Minibinder mutations against a Vairimorpha isomerase-domain protein

A histidine lies among the hydrophobic side chains of this site, on a Vairimorpha protein containing a glucosamine/galactosamine-6-phosphate isomerase domain. Every structure and binding outcome described here was computed, and none was measured.

Target sequence: MKFILTEDFKSEIYNLLVPYDNHPLNLMIAGGSLLNILDNPSISFLNSSQWKIFYADERCHKSCLNFTGSKPFLSYLNTDQIFKIDVESEDPVSQYKKVLEPIDLCLLGIGSDGHICSLFPDLNDLDTTEDVIQVFNPNVVSPNRITVSLHFLNTKVNNLYFVIPPKEKVKNVVKPHERICKRLQIEFTSIIDKKFNT

Starting binder, 76 residues: ETEEEKMKRIEREFQQFQFLLLLYLQAPKESDGSEEDKKDNKELYDDFSKQLNEFSEYLPEYKGMTLDEFIALLLN

The predicted pose of the binder on its target:
């Protein structure tokens, strides 16, 4: 496992994209704080015409917060490059299974409860062999989610990155996240704030 | 499981240990937390210490290293 300590998350994410300047890229992104890091005009100077954008998860709600929140980043791309989860379709799980391709670069955050994607440590079937699942968490604002599975991450992702910027009043997520981390069978890289509370 | 598969699993588990340790180091400790948080952080520290000792049986470069020494190595 590799890690990168940084004070400049936008620069680090840009550096991950530079090798794909004028080159094919299947990029998978999560929502949350990652979307602000992707809102970086420097990315517009890369030739992204061969990129495809996929989503790790989405809320089954018309707001589609991960898709809509990514729009500043998506403004650097053409609409035919964007493969959103169509949460208003009759069967979003089947729809997204047909759309998904193997992923070159997957960028994920970690929630305050230790979840990744919409895979909650205590509520989801973490051992499913399905690539895409629907999950229900009654303890969050948008309880219905469509998400890629740990199986998908373990079998269809080449480069997995956890992007963990500083958060106000950050709590220790080790205990809840451990169930997910121990099920990862691939190598990953972590981009972590340089400032530690030692 | 073959010996090669076993060593790959141990290396992966050690990488996961390092990642979880980095998350632990990033989080607030006693000065910012409740008494329950302080107890949980102490238990995690002790658990990380035990795990490092167990991994050192397979990773001899870390044998005899305290968790504080390993953290200093990891961050430098």
């Amino acid at each position: 496992m590799k890690f990168i300590l940084t004070e400049d998350f936008k620069s680090e994410i840009y550096n991950l994209l530079v090798p794909y300047d004028n080159h094919p890229l299947n990029l998978m992104i999560a929502g949350g704080s990652l979307l602000n890091i992707l809102d970086n005009p420097s990315i517009s100077f890369l030739n992204s015409s061969q990129w495809k954008i996929f989503y790790a998860d989405e809320r089954c709600h018309k707001s589609c917060l991960n898709f809509t929140g990514s729009k500043p980043f998506l403004s650097y791309l053409n609409t035919d490059q964007i493969f959103k989860i169509d949460v208003e379709s009759e069967d979003p799980v089947s729809q997204y299974k047909k759309v998904l391709e193997p992923i070159d670069l997957c960028l994920l955050g970690i929630g305050s409860d230790g979840h990744i994607c919409s895979l909650f440590p205590d509520l989801n079937d973490l051992d499913t062999t399905e690539d895409v699942i629907q999950v229900f968490n009654p303890n969050v604002v948008s309880p219905n989610r469509i998400t890629v599975s740990l199986h998908f991450l373990n079998t269809k992702v080449n480069n997995l990155y956890f992007v963990i910027p500083p958060k106000e009043k950050v709590k220790n997520v080790v205990k809840p996240h451990e169930r997910i981390c121990k099920r990862l069978q691939i190598e990953f890289t972590s981009i972590i704030d340089k400032k530690f509370n030692t | 499981e073959t010996e090669e598969e076993k060593m790959k699993r141990i290396e992966r588990e050690f990488q996961q240990f390092q990642f979880l340790l980095l998350l632990y180091l990033q989080a607030p400790k006693e000065s910012d937390g409740s008494e329950e948080d302080k107890k949980d952080n102490k238990e995690l520290y002790d658990d990380f210490s035990k795990q490092l000792n167990e991994f050192s049986e397979y990773l001899p470069e870390y044998k005899g290293m305290t968790l504080d020494e390993f953290i200093a190595l990891l961050l430098n």

The binder's first helix supplied most of the starting interface, lying against that histidine, target H177, and neighbouring strands and loops. Its second and third helices reached target V174, F3 and F196. Each design was built on and compared with the best one so far, called the reference.

1. F19H changed a first-helix phenylalanine that packed against target I110, F162, I164, H177, C181, F188 and S190. The predicted binding outlook was positive, and this became the reference. The histidine kept contact with F162 and F188 and hydrogen-bonded to H177 and S190. A ring with polar nitrogens probably suited this mixed pocket better than a purely hydrophobic one.

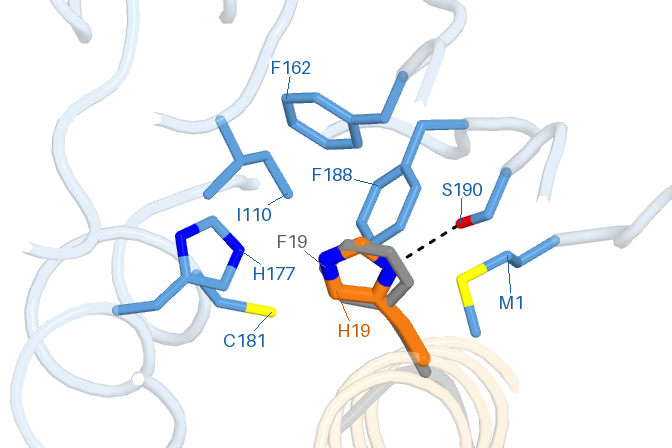
F19H near target F162, H177, F188 and S190, with the old side chain gray, the new one orange and target residues blue. Only one of the repeated predictions is pictured each time, with dashes for its possible hydrogen bonds; the text goes by what most predictions agree on, which may be fewer bonds.

2. L25T replaced a first-helix leucine that lay against target F196 and shared a backbone hydrogen bond with target N197. One would expect this variant to bind far more weakly than the reference, and it was dropped. Threonine made no lasting contact, and binder Q26 and P28 lost contacts too. Short, β-branched and less comfortable in a helix, it probably covered F196 poorly.

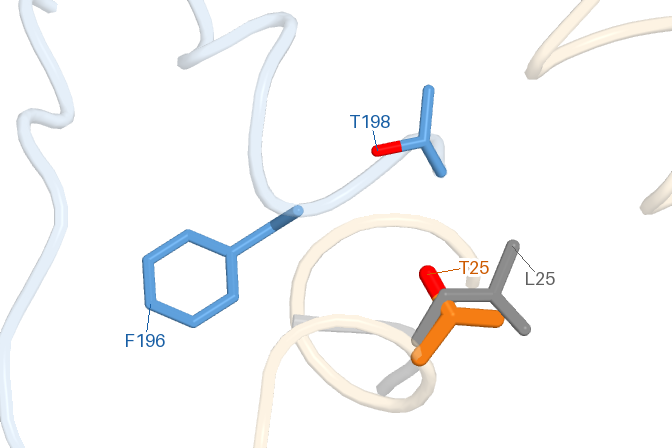
L25T beside target F196 and T198.

3. Q15N and P28K came together in the first helix, where the glutamine had only grazed target K2 and E187 and the proline had rested on target V170. This binder was predicted to bind more strongly and became the reference. N15 packed against K2 and hydrogen-bonded to the target F188 backbone, while K28 found no stable partner. The new bond may have helped, but neither mutation was tested alone. The backbone bonds to target N197 disappeared, so they were evidently dispensable here.

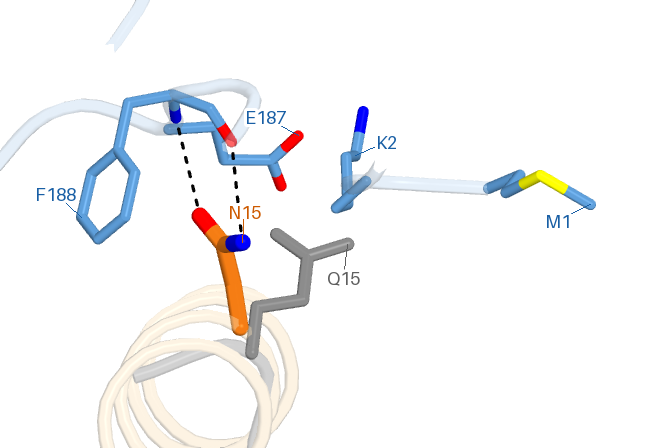
Q15N with target M1, K2, E187 and F188.

4. E30Q removed the charge from a first-helix glutamate that skimmed target K167 and E168. Predicted binding held steady, and the reference stayed. Glutamine hydrogen-bonded to the K167 backbone and lay against target K169, but these contacts brought no clear gain, perhaps because water competes well at such a polar loop.

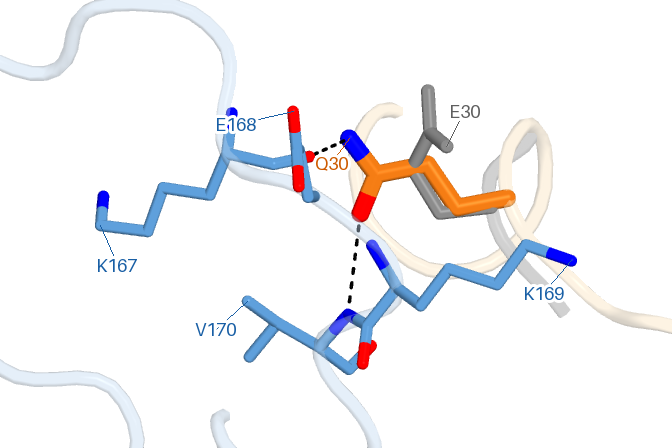
E30Q beside the target loop from K167 to V170.

5. Q26M, E30Q and L74M were combined. Q26 had hydrogen-bonded to the backbone of target I164 and P165 and touched target I192 and F196. E30 had skimmed the loop, and L74, in the third helix, had packed on target F3. In the predictions this variant performed better than the reference and replaced it. M26 lay against target I164, V170 and F196, M74 spanned target M1 and F3, and Q30 bonded to the backbone of target K167, K169 and V170. Since E30Q alone had been neutral, a flexible methionine fitting hydrophobic surface was a plausible cause, though the contributions could not be separated.

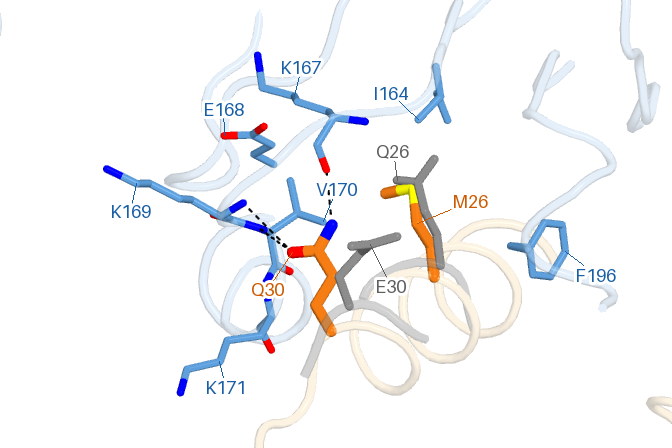
Q26M and E30Q with target I164, K167 to K171 and F196.

6. Q16N and Q18F altered two first-helix glutamines. Q16 had hydrogen-bonded to the backbone of target C181 and L184, while Q18 hardly reached target M1, K2 and F3. The binder bearing both was predicted to underperform the reference and was set aside. F18 packed against M1 and F3, but N16 kept only the bond to C181. Asparagine may have been too short to bridge both backbone groups, although F18 could also have been responsible.

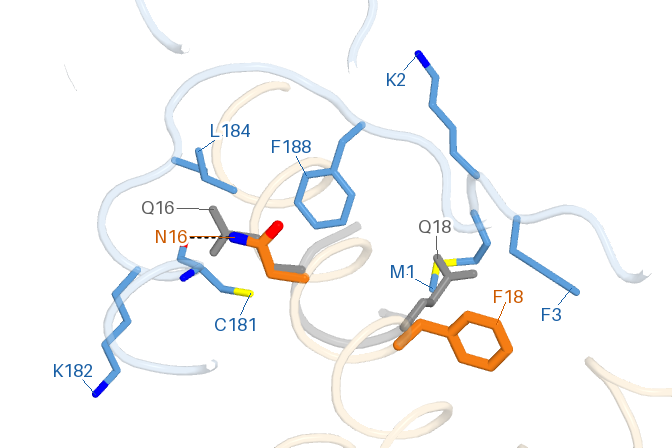
Q16N and Q18F near target M1, F3, C181 and L184.

7. L23I changed the branching of a first-helix leucine seated against target I110, I164 and H177. The computed outlook was negative, so leucine stayed. Isoleucine touched target V173 but lost I110, and binder L22 lost target F196. The pocket seemed sensitive to shape even at equal side-chain size.

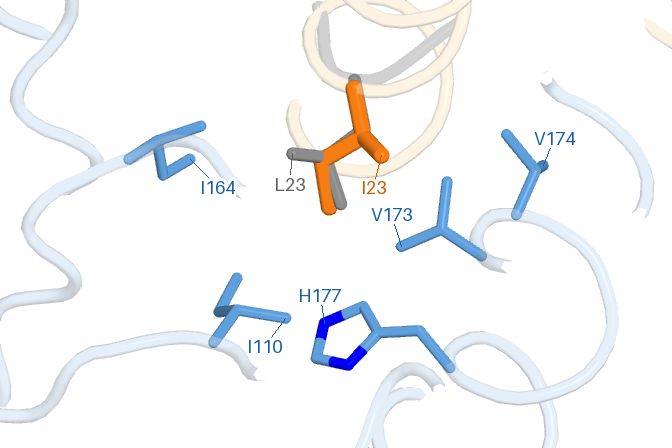
L23I among target I110, I164, V173 and H177.

8. L23F put an aromatic ring in place of that leucine, by target I110, I164 and H177. The variant was expected to bind more weakly than the reference and was not kept. Phenylalanine retained these partners and added target V173, so its own contacts did not explain the decline. As with isoleucine, contacts slipped elsewhere, here at binder Q30 and L75, suggesting that leucine seated the helix better.

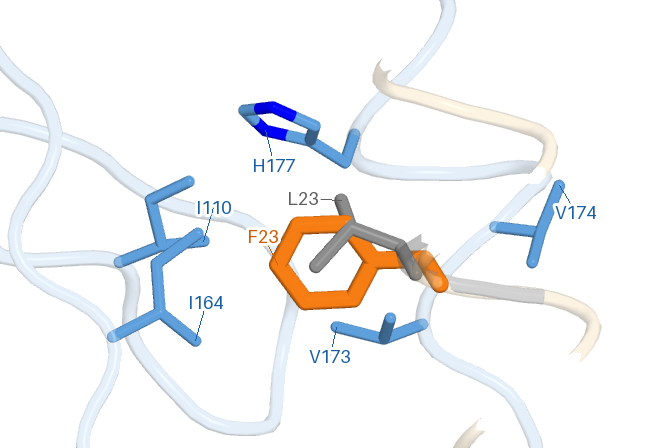
L23F among target I110, I164, V173 and H177.

9. Q18E introduced a charge where glutamine had only brushed target M1, K2 and F3. This binder was predicted to bind about as strongly as the reference, which was retained. Glutamate packed against M1 and F3 but formed no salt bridge with K2. The position probably lay too near the rim for this change to matter.

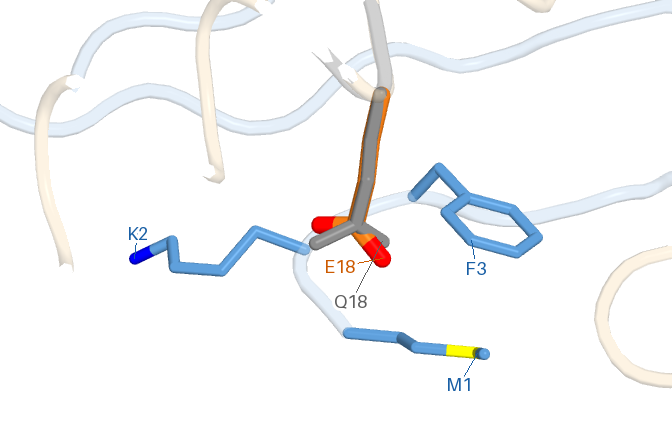
Q18E beside target M1, K2 and F3.

10. H19M was paired with L23I, replacing the histidine bonded to target H177 and S190 and the leucine against target I110, I164 and H177. Predicted binding deteriorated sharply, and both were discarded. Methionine packed into the pocket without either hydrogen bond, while I23 touched target I164, V173 and V174. The fall exceeded that with L23I alone, suggesting that losing the histidine's polar contacts added to the cost.

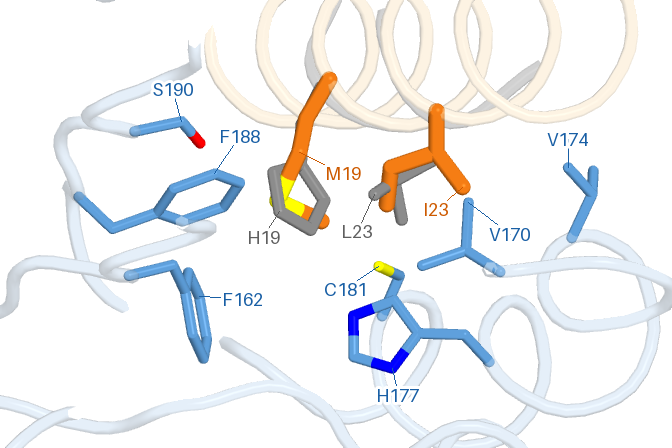
H19M and L23I with target F162, V174, H177, F188 and S190.

11. R12G, N15T and L20S all fell in the first helix. R12 had packed against target Q185 and I186, N15 against target K2 and F188, and L20 against target E178 and C181. The variant performed far worse than the reference in the predictions and was abandoned. Glycine held no contact, threonine lost F188 and its backbone bond, and serine lost C181. Reduced packing and a less stable helix were both plausible causes, with no single mutation isolated.

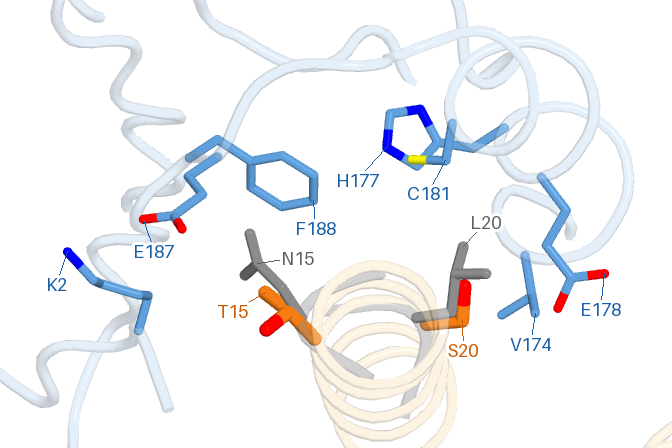
L20S and N15T near target K2, E178, C181 and F188.

12. L20Q, D37A and M74F changed a residue in each helix. L20 had touched target E178 and C181, D37 had formed a salt bridge with target K171, and M74 had covered target M1 and F3. The binder bearing them was predicted to underperform the reference by a wide margin and went no further. Q20 kept its partners and bonded to the target V174 backbone, but A37 lost the salt bridge and F74 lost M1. Those losses, or placing an amide where leucine had packed, may have outweighed the new bond.

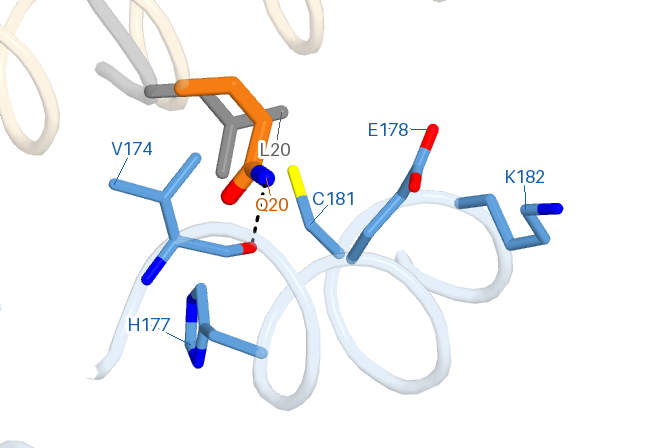
L20Q with target V174, H177, E178, C181 and K182.

13. E11L, L23K and A27S replaced, in the first helix, a glutamate near the like-charged target E187, the leucine against target I110, I164 and H177, and an alanine touching target K171. The predicted outlook was strongly negative, and the reference stood. The complex could not be modelled reliably, so no new contacts could be read. Burying lysine in a largely hydrophobic pocket was the likeliest problem, though that remained an inference.

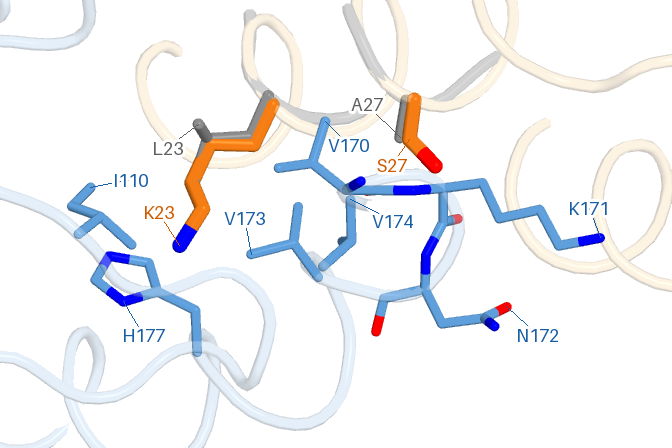
L23K and A27S laid onto the earlier design's pose, near target I110, K171, V173 and H177.

14. Q16L, A27Q and L75N replaced the glutamine bonded to the backbone of target C181 and L184, the alanine by target K171, and a third-helix leucine against target F196 and N197. One would expect much weaker binding than with the reference, and none was carried forward. Q27 gained backbone bonds to target N172, V173 and V174, but L16 could not make the glutamine's bonds, and N75 touched only F196. As in design 6, losing Q16 was a possible cause, confounded by the other mutations.

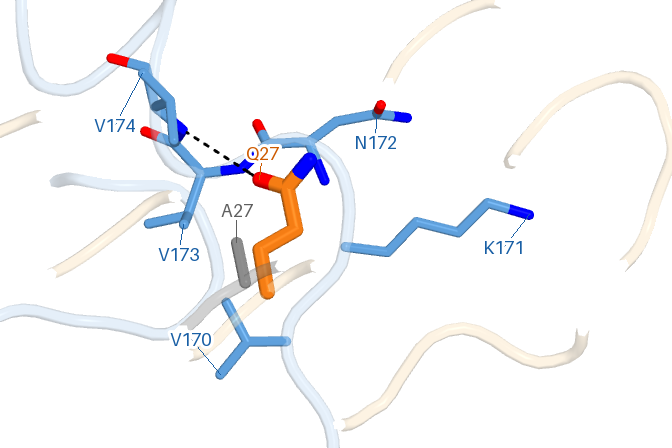
A27Q beside target V170 to V174.

15. H19R exchanged the histidine bonded to target H177 and S190 for a long, charged side chain. This binder was predicted to bind far more weakly, so histidine stayed. Arginine still bonded to H177 and packed against target F162 and F188, but it lost the bond to S190. Its length and charge probably fitted poorly between the aromatic rings.

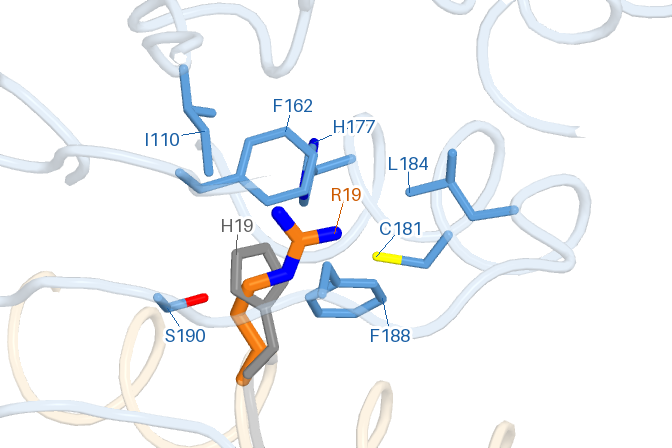
H19R among target F162, H177, F188 and S190.

Design 5 was the best overall, carrying Q15N, F19H, Q26M, P28K, E30Q and L74M. It had a confidently modelled interface and was predicted to bind far better than the start.

Final binder: ETEEEKMKRIEREFNQFQHLLLLYLMAKKQSDGSEEDKKDNKELYDDFSKQLNEFSEYLPEYKGMTLDEFIALMLN

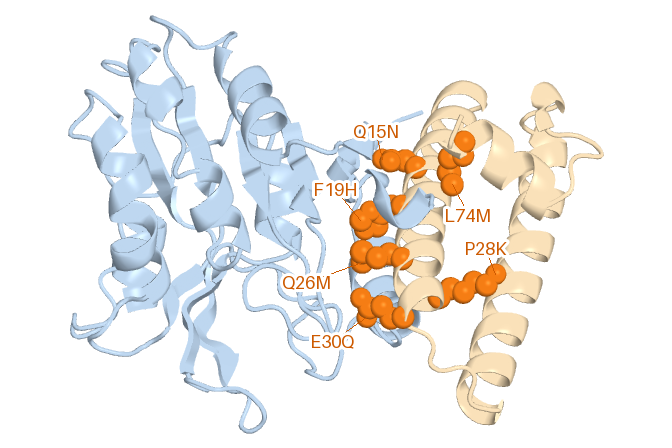
The final complex, with the target pale blue, the binder pale orange and side chains that differ from the start as orange spheres.

The predictions favored a first helix matched closely to a hydrophobic surface with a few polar anchors. The clearest preferences were histidine at binder position 19, bonding to target H177 and S190, leucine at 23 against target I110 and I164, and leucine at 25 on target F196. With less certainty, because they changed only in combinations, the predictions favored N15 and Q16 for reaching target backbone, R12, L20 and L75 for packing, methionines at 26 and 74, and D37 opposite target K171. Binder positions 18 and 30 tolerated either glutamine or glutamate. The predictions argued against arginine or a purely hydrophobic residue at 19, reshaping or probably charging 23, threonine at 25, and giving up established contacts for new hydrogen bonds elsewhere.